Student: The target is peptidyl-prolyl cis-trans isomerase from Candidatus Planktophila dulcis.

Target sequence: MKMSGTSATVLPVVSAVAGQAPTISKPEGTPPAELSFTDVIVGTGAEVLPSSTLTVHYTLMAWSTGKIIESSWSGQPATFPLAQVVEGWQKGLPGAKEGGRRLLILPPSMGYGSAGAGPIGPDETLIFAVDIIGVA

Starting minibinder: MSERERLIRRFASFYVEELERRSPGEPLSEVESRAMEFSVRNGLPPYLVLYQEVRRMVEEGASPREIKRRLLRKYEEMEEEARRRAQ

Predicted starting complex, target first:
């Protein structure tokens, strides 16, 4: 990678102010090949389990463009069983806690794949900042 | 019927109506974008599986009625799986 002259990977940086929509900096270089997740804010409430029903706010950015594709912060939080959503969330959110914010970087295989969907193109790496509002 | 089930049925109806209103030559990604906007406005999750299934059904030539039926059946399967995992 470095020897080919390609810029080093620069991961997005997510703001850590609870209760406010996050800012997400534009990434650079080759995205991670595997799912990665990091707590930006460590929550203190109930822990997310694979069987949980979650209430979250989220912001989605496309790695390739650094543009925000979708955000629940312009509306109301989403509530759903964790088992109903993309694999990257199912694998990346367990262990997070209420009150927290988790950065997820999904390879296409754990997101929308080669097919894409809507504003998400083929083989897109997805950057999610997910605020855990409630765990049931 | 739960409020979430009611909302999913509204989503399925909206999506199928947008497919029926699709202009000649309009890419499916535009219809999917409108469905995603509906999801955001109503607090629904990002439904990866549903969008990809609808795209496949359109490519197969499924009727709007059949697409709605299969979409709702997929939702029921997801609900059953979620309940199983909760046990």
């Amino acid at each position: 990678m470095k020897m080919s002259g390609t810029s080093a990977t620069v991961l997005p940086v997510v703001s850590a102010v609870a209760g406010q929509a996050p800012t997400i900096s534009k990434p650079e270089g080759t995205p991670p090949a595997e799912l990665s997740f990091t707590d930006v804010i460590v929550g203190t409430g109930a822990e997310v389990l694979p069987s949980s029903t979650l209430t979250v706010h989220y912001t989605l950015m496309a790695w390739s463009t650094g543009k925000i594709i979708e955000s629940s912060w312009s509306g109301q939080p989403a509530t759903f069983p964790l088992a109903q959503v993309v694999e990257g969330w199912q694998k990346g959110l367990p262990g997070a806690k209420e009150g927290g914010r988790r950065l997820l970087i999904l390879p296409p295989s754990m997101g929308y794949g080669s097919a894409g969907a809507g504003p998400i193109g083929p083989d897109e790496t997805l950057i999610f900042a997910v605020d855990i509002i409630g765990v049931a | 019927m739960s409020e979430r089930e009611r909302l999913i049925r509204r989503f399925a109806s909206f999506y199928v109506e947008e497919l029926e209103r699709r202009s000649p030559g309009e890419p499916l990604s535009e219809v999917e974008s409108r469905a995603m906007e509906f999801s955001v406005r109503n607090g629904l999750p990002p439904y990866l599986v549903l969008y990809q299934e609808v795209r496949r059904m359109v490519e197969e030539g499924a009727s709007p009625r059949e697409i709605k039926r299969r979409l709702l059946r997929k939702y029921e399967e997801m609900e059953e799986e979620a309940r199983r995992r909760a046990q």

All structures and binding effects here are computed predictions, not experimental measurements.

What happens when the binder takes Pro46 to Tyr and Leu48 to Ile?

Tutor: Predicted affinity is lower than for the starting design, our reference. Leu48, in helix 3, rests against target Val86, Gly111 and Tyr112, while loop residue Pro46 only grazes the target. The variant has no reliable binding pose, so poorer shape matching is only an inference.

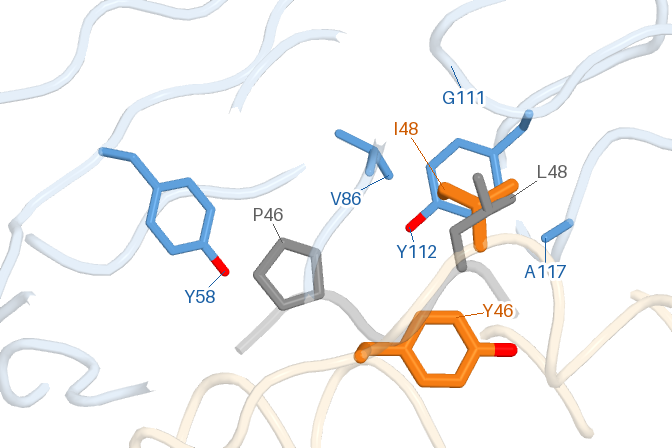
Pro46 to Tyr and Leu48 to Ile, overlaid on the reference pose near target Val86 and Tyr112, with old side chains gray, new ones orange and target residues blue. The close-ups each come from a single predicted structure, whose polar contacts are dashed; a bond that most other predictions lack is treated as absent in the text.

Student: What about Ser33 to Asp with Tyr47 to Asn?

Tutor: The pair underperforms in silico. Binder Ser33 skims target Gly118 and Pro119, and binder Tyr47 skims target Gln84 and Tyr112. These faint contacts explain little, and the new ones are uncertain.

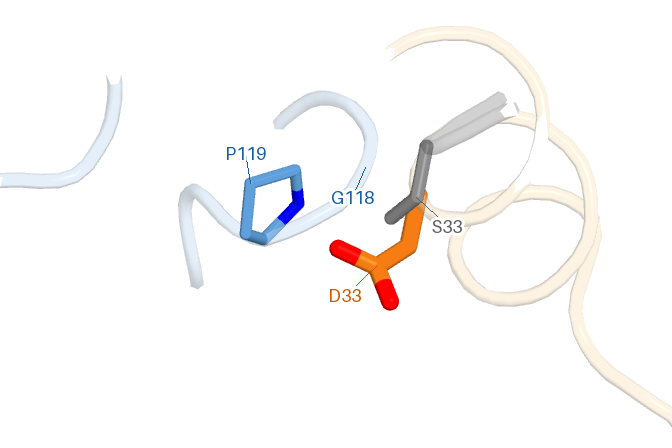
Ser33 to Asp beside target Gly118 and Pro119.

Student: And Arg4 to Glu with Gln52 to Glu?

Tutor: The predicted effect is strongly negative. Arg4, in helix 1, leans on target Pro81, and Gln52, in helix 3, hydrogen-bonds to the backbone of target Tyr112. Glutamate lacks glutamine's hydrogen-bond donor, which may matter, but no dependable pose confirms this.

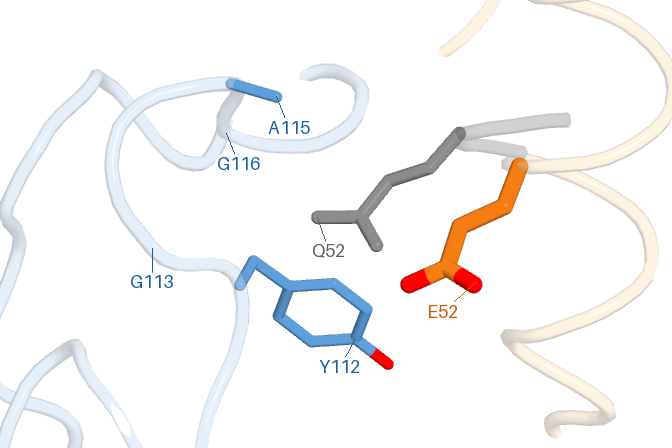
Gln52 to Glu near target Tyr112 and Ala115.

Student: How do Arg4 to Phe and Glu32 to Ala fare?

Tutor: Predicted affinity is lower, and the binder's placement is unclear. Alanine cannot make the side-chain hydrogen bond from Glu32, in helix 2, to the backbone of target Gly118. Phenylalanine may also fit target Pro81 less well.

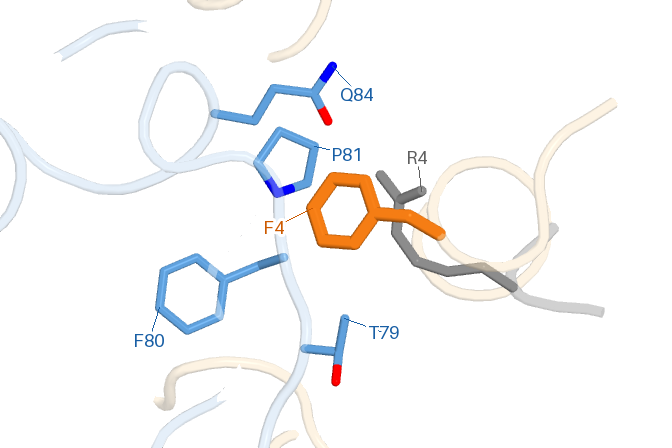
Arg4 to Phe near target Phe80 and Pro81.

Student: What do Met36 to Asp and Pro46 to Ile do?

Tutor: They underperform badly in silico, with no trustworthy pose. Met36, in helix 2, lies against target Tyr112, Ala117, Gly118 and Pro119. A short, charged aspartate probably suits that largely nonpolar patch poorly, though the loop mutation may contribute.

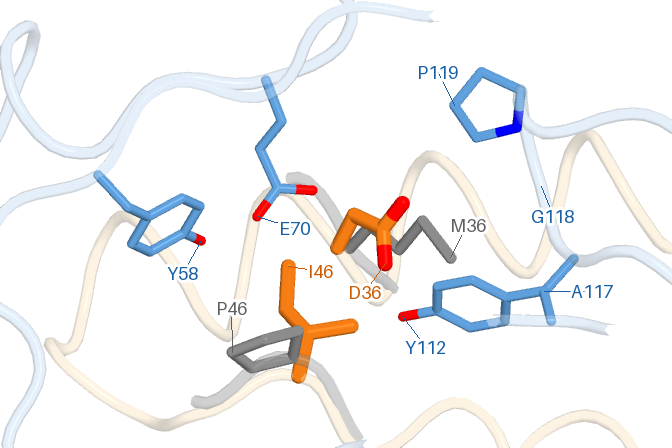
Met36 to Asp and Pro46 to Ile, overlaid on the reference pose near target Tyr112 and Pro119.

Student: And Arg4 to Glu with Arg55 to Gln?

Tutor: The predicted effect is negative. Arg55, in helix 3, hydrogen-bonds to the backbone of target Ala115, which the shorter glutamine might not reach. The binder's charge also reverses beside target Pro81, and the new contacts are unresolved.

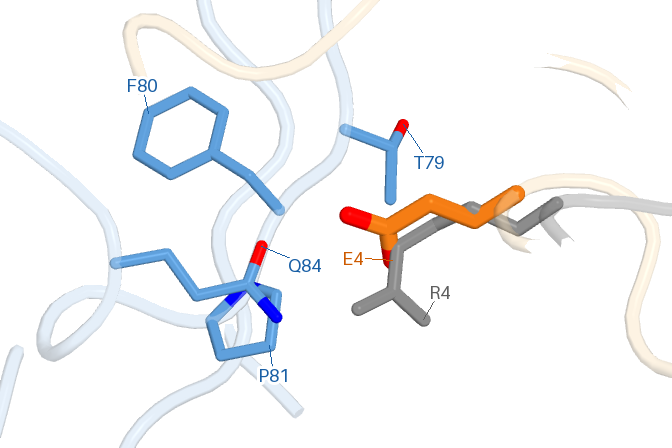
Arg4 to Glu, overlaid on the reference pose near target Pro81 and Gln84.

Student: What about Tyr47 to Ile with Leu48 to Pro?

Tutor: This outperforms the reference in silico and replaces it. Binder Ile47 settles against target Gln84, which tyrosine only brushes, and binder Pro48 retains contact with target Val86 and Tyr112. Binder Arg4 gains a hydrogen bond to the backbone of target Thr79, while binder Gln52 loses its bond and Val40 leaves target Glu70. Proline may steady the start of helix 3, but neither mutation is tested alone.

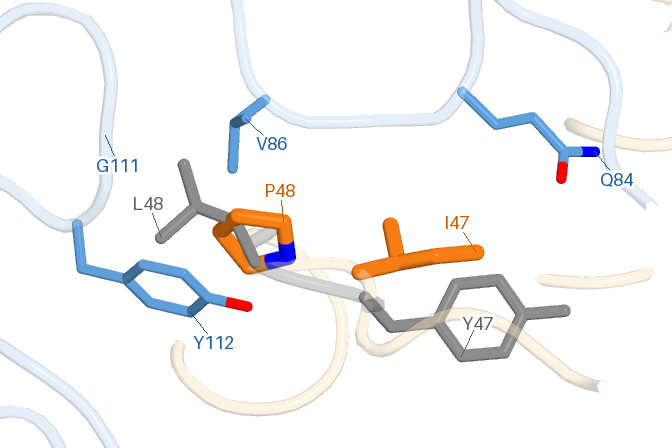
Tyr47 to Ile and Leu48 to Pro near target Gln84, Val86 and Tyr112.

Student: From that reference, what do Ser29 to Gln and Met36 to Gln give?

Tutor: Much lower predicted affinity, without a clear pose. Binder Ser29 sits against target Gly118, and binder Met36 covers target Ala117 through Pro119. Extra bulk at the first position or polarity at the second could disturb the fit to this loop.

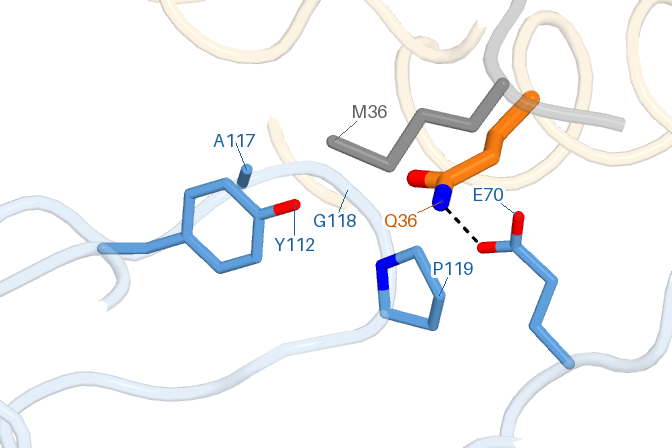
Met36 to Gln near target Ala117, Gly118 and Pro119.

Student: And Val40 to Leu with Gly43 to Asn?

Tutor: The predicted effect is strongly negative. Val40, in helix 2, touches target Ser72, and the binder's loop residue Gly43 shares a backbone hydrogen bond with target Thr79. Both replacements are larger, so crowding is plausible, although the variant cannot be placed reliably.

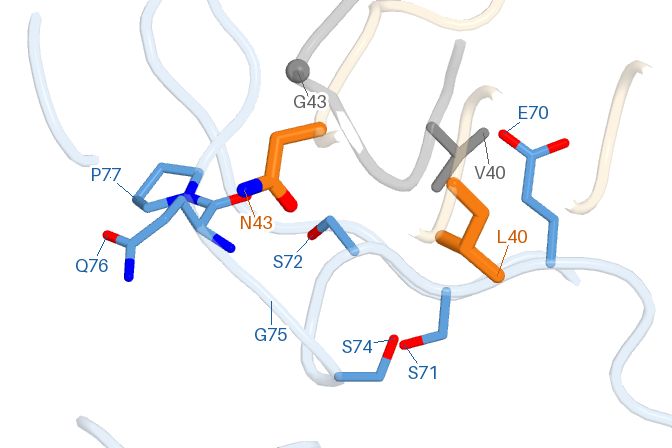
Val40 to Leu and Gly43 to Asn near target Ser72 and Gln76.

Student: How about Met36 to Leu and Val40 to Arg?

Tutor: They underperform by a wide margin in silico, leaving the pose uncertain. Branched leucine may follow the target loop less well than flexible methionine, and arginine may be too large beside target Ser72.

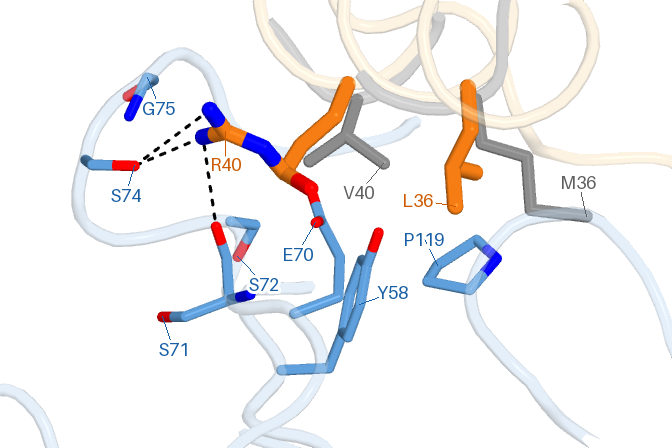
Met36 to Leu and Val40 to Arg near target Glu70, Ser72 and Pro119.

Student: What follows from Arg41 to His and Gly43 to Leu?

Tutor: Predicted affinity is far lower, with no settled pose. Binder Arg41 only grazes target Gln76. Gly43 may allow the binder's loop a backbone shape that other residues resist, but both of its replacements come with another mutation.

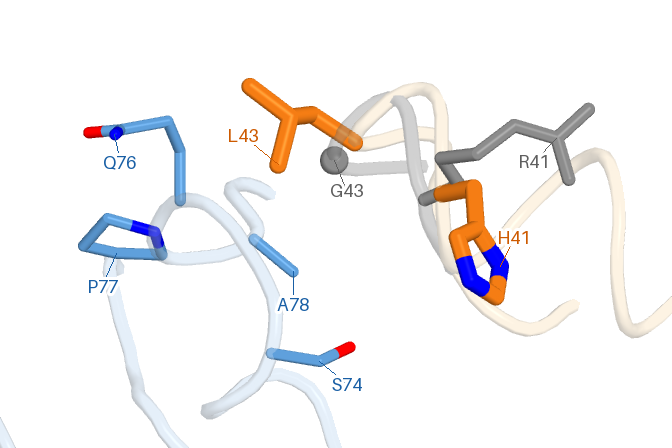
Arg41 to His and Gly43 to Leu near target Gln76 and Pro77.

Student: And Val40 to Ala alone?

Tutor: The predicted effect is strongly positive, making this the reference. Alanine nestles against target Glu70, whereas valine meets target Ser72. Binder Arg4, Glu32 and Met36 gain contacts with target Pro81, Ala117 and Ile120, respectively, although the hydrogen bonds to target Thr79 disappear. A smaller side chain probably lets helix 2 seat better, consistent with the leucine and arginine rounds.

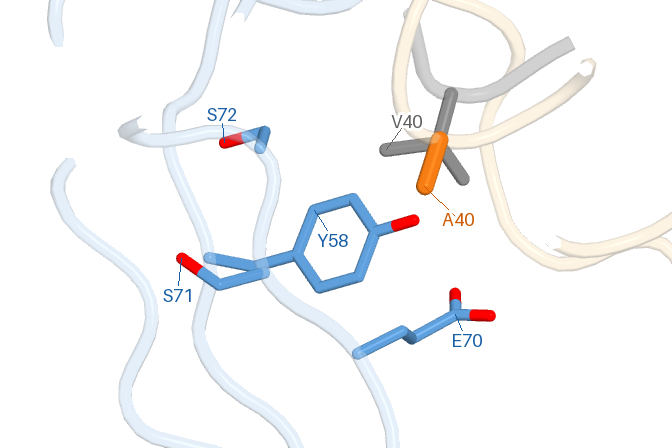
Val40 to Ala near target Glu70 and Ser72.

Student: What does Glu79 to Asp do?

Tutor: Predicted affinity is much lower. This helix 4 position still hydrogen-bonds to target Gln84, and binder Arg4 now does too. However, Arg4 leaves target Pro81, binder Pro46 loses packing against target Val86, and binder Tyr75 loses its bond to target Gln84. Keeping the bond with a shorter side chain may pull the interface out of alignment.

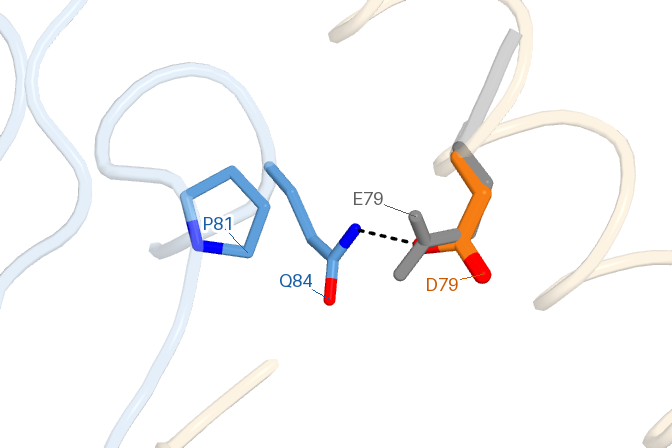
Glu79 to Asp near target Pro81 and Gln84.

Student: And Ser23 to Glu?

Tutor: The predicted effect is about neutral, so the reference stays. Neither residue at this binder loop position makes lasting contact with the target.

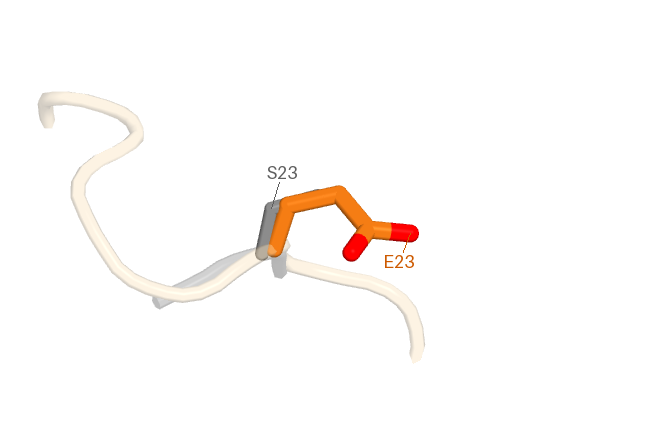
Ser23 to Glu, with no target residue close enough to draw.

Student: How do Ser39 to Ala and Gln52 to Arg fare?

Tutor: Predicted affinity is higher, and both enter the reference. The contacts do not explain why: binder Gln52 only brushes target Tyr112, neither new residue steadily touches the target, and binder Tyr75 loses its hold on target Gln84. Alanine might stabilize helix 2, but its contribution is not isolated.

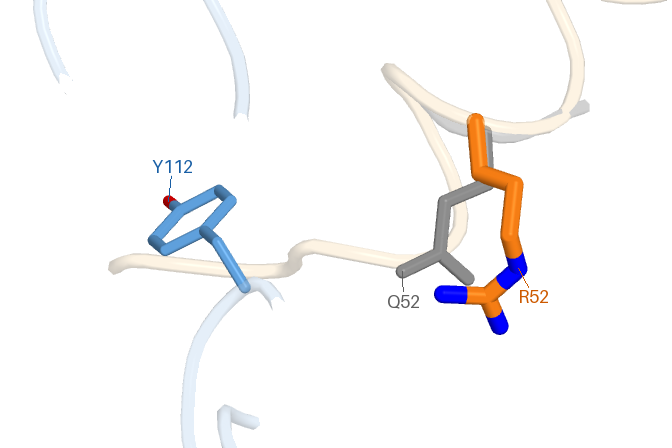
Gln52 to Arg near target Tyr112.

Student: What about Ser33 to Thr?

Tutor: Predicted affinity is essentially unchanged, and the reference keeps serine. Threonine, with its extra methyl group, rests against target Pro119, which serine only skims. An added contact need not bring a gain.

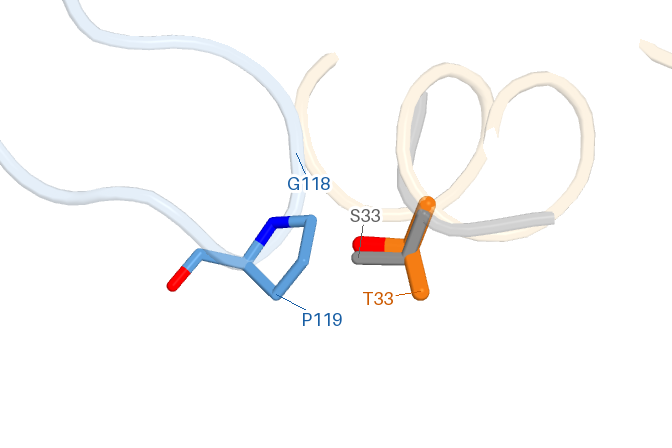
Ser33 to Thr beside target Gly118 and Pro119.

Student: And Pro45 to Glu?

Tutor: It underperforms severely in silico. The binder's loop proline fits against target Ala78, Phe80 and Val85, while glutamate meets target Phe80, Val85 and Trp89, probably a poor setting for a charge. Despite some new contacts elsewhere, binder Pro46 loses its packing and backbone hydrogen bond with target Val86, and binder Ile47 leaves target Val85.

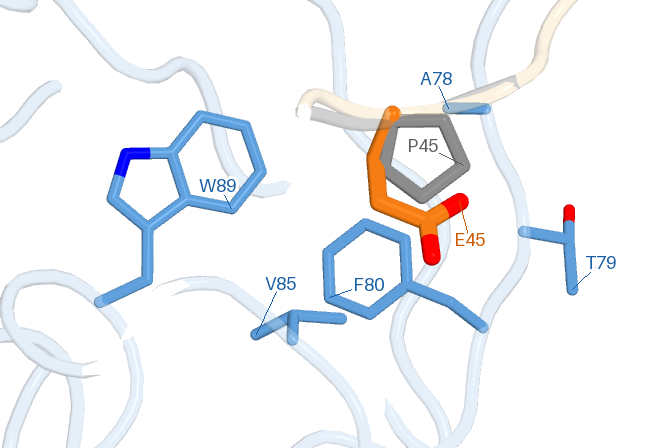
Pro45 to Glu near target Phe80, Val85 and Trp89.

Student: Which design comes out best overall?

Tutor: The one carrying Ser39 to Ala, Val40 to Ala, Tyr47 to Ile, Leu48 to Pro and Gln52 to Arg. It far outperforms the start in silico, and its interface is predicted with confidence.

Final sequence: MSERERLIRRFASFYVEELERRSPGEPLSEVESRAMEFAARNGLPPIPVLYREVRRMVEEGASPREIKRRLLRKYEEMEEEARRRAQ

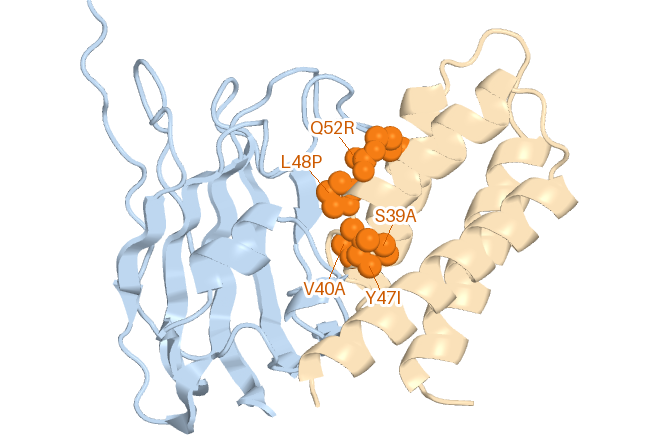
The final complex, with the target pale blue, the binder pale orange and side chains that differ from the start as orange spheres.

Student: What does this target want from a binder?

Tutor: The predictions favor a compact, nonpolar binder segment of Pro45, Pro46, Ile47 and Pro48 against target Phe80, Val85, Val86, Trp89 and Tyr112. On helix 2, they favor flexible, hydrophobic Met36 against target Tyr112, Ala117, Pro119 and Ile120, and a small alanine at position 40 beside target Glu70.

Long polar side chains complete the modelled interface: binder Glu32 and Arg55 reach the backbone of target Gly118 and Ala115, respectively, and binder Glu79 bonds to target Gln84.

Single mutations argue most clearly against glutamate at binder position 45, the shorter aspartate at 79 and bulk at 40. Paired mutations suggest, less firmly, that the binder should also keep Arg4, Met36 and Gly43.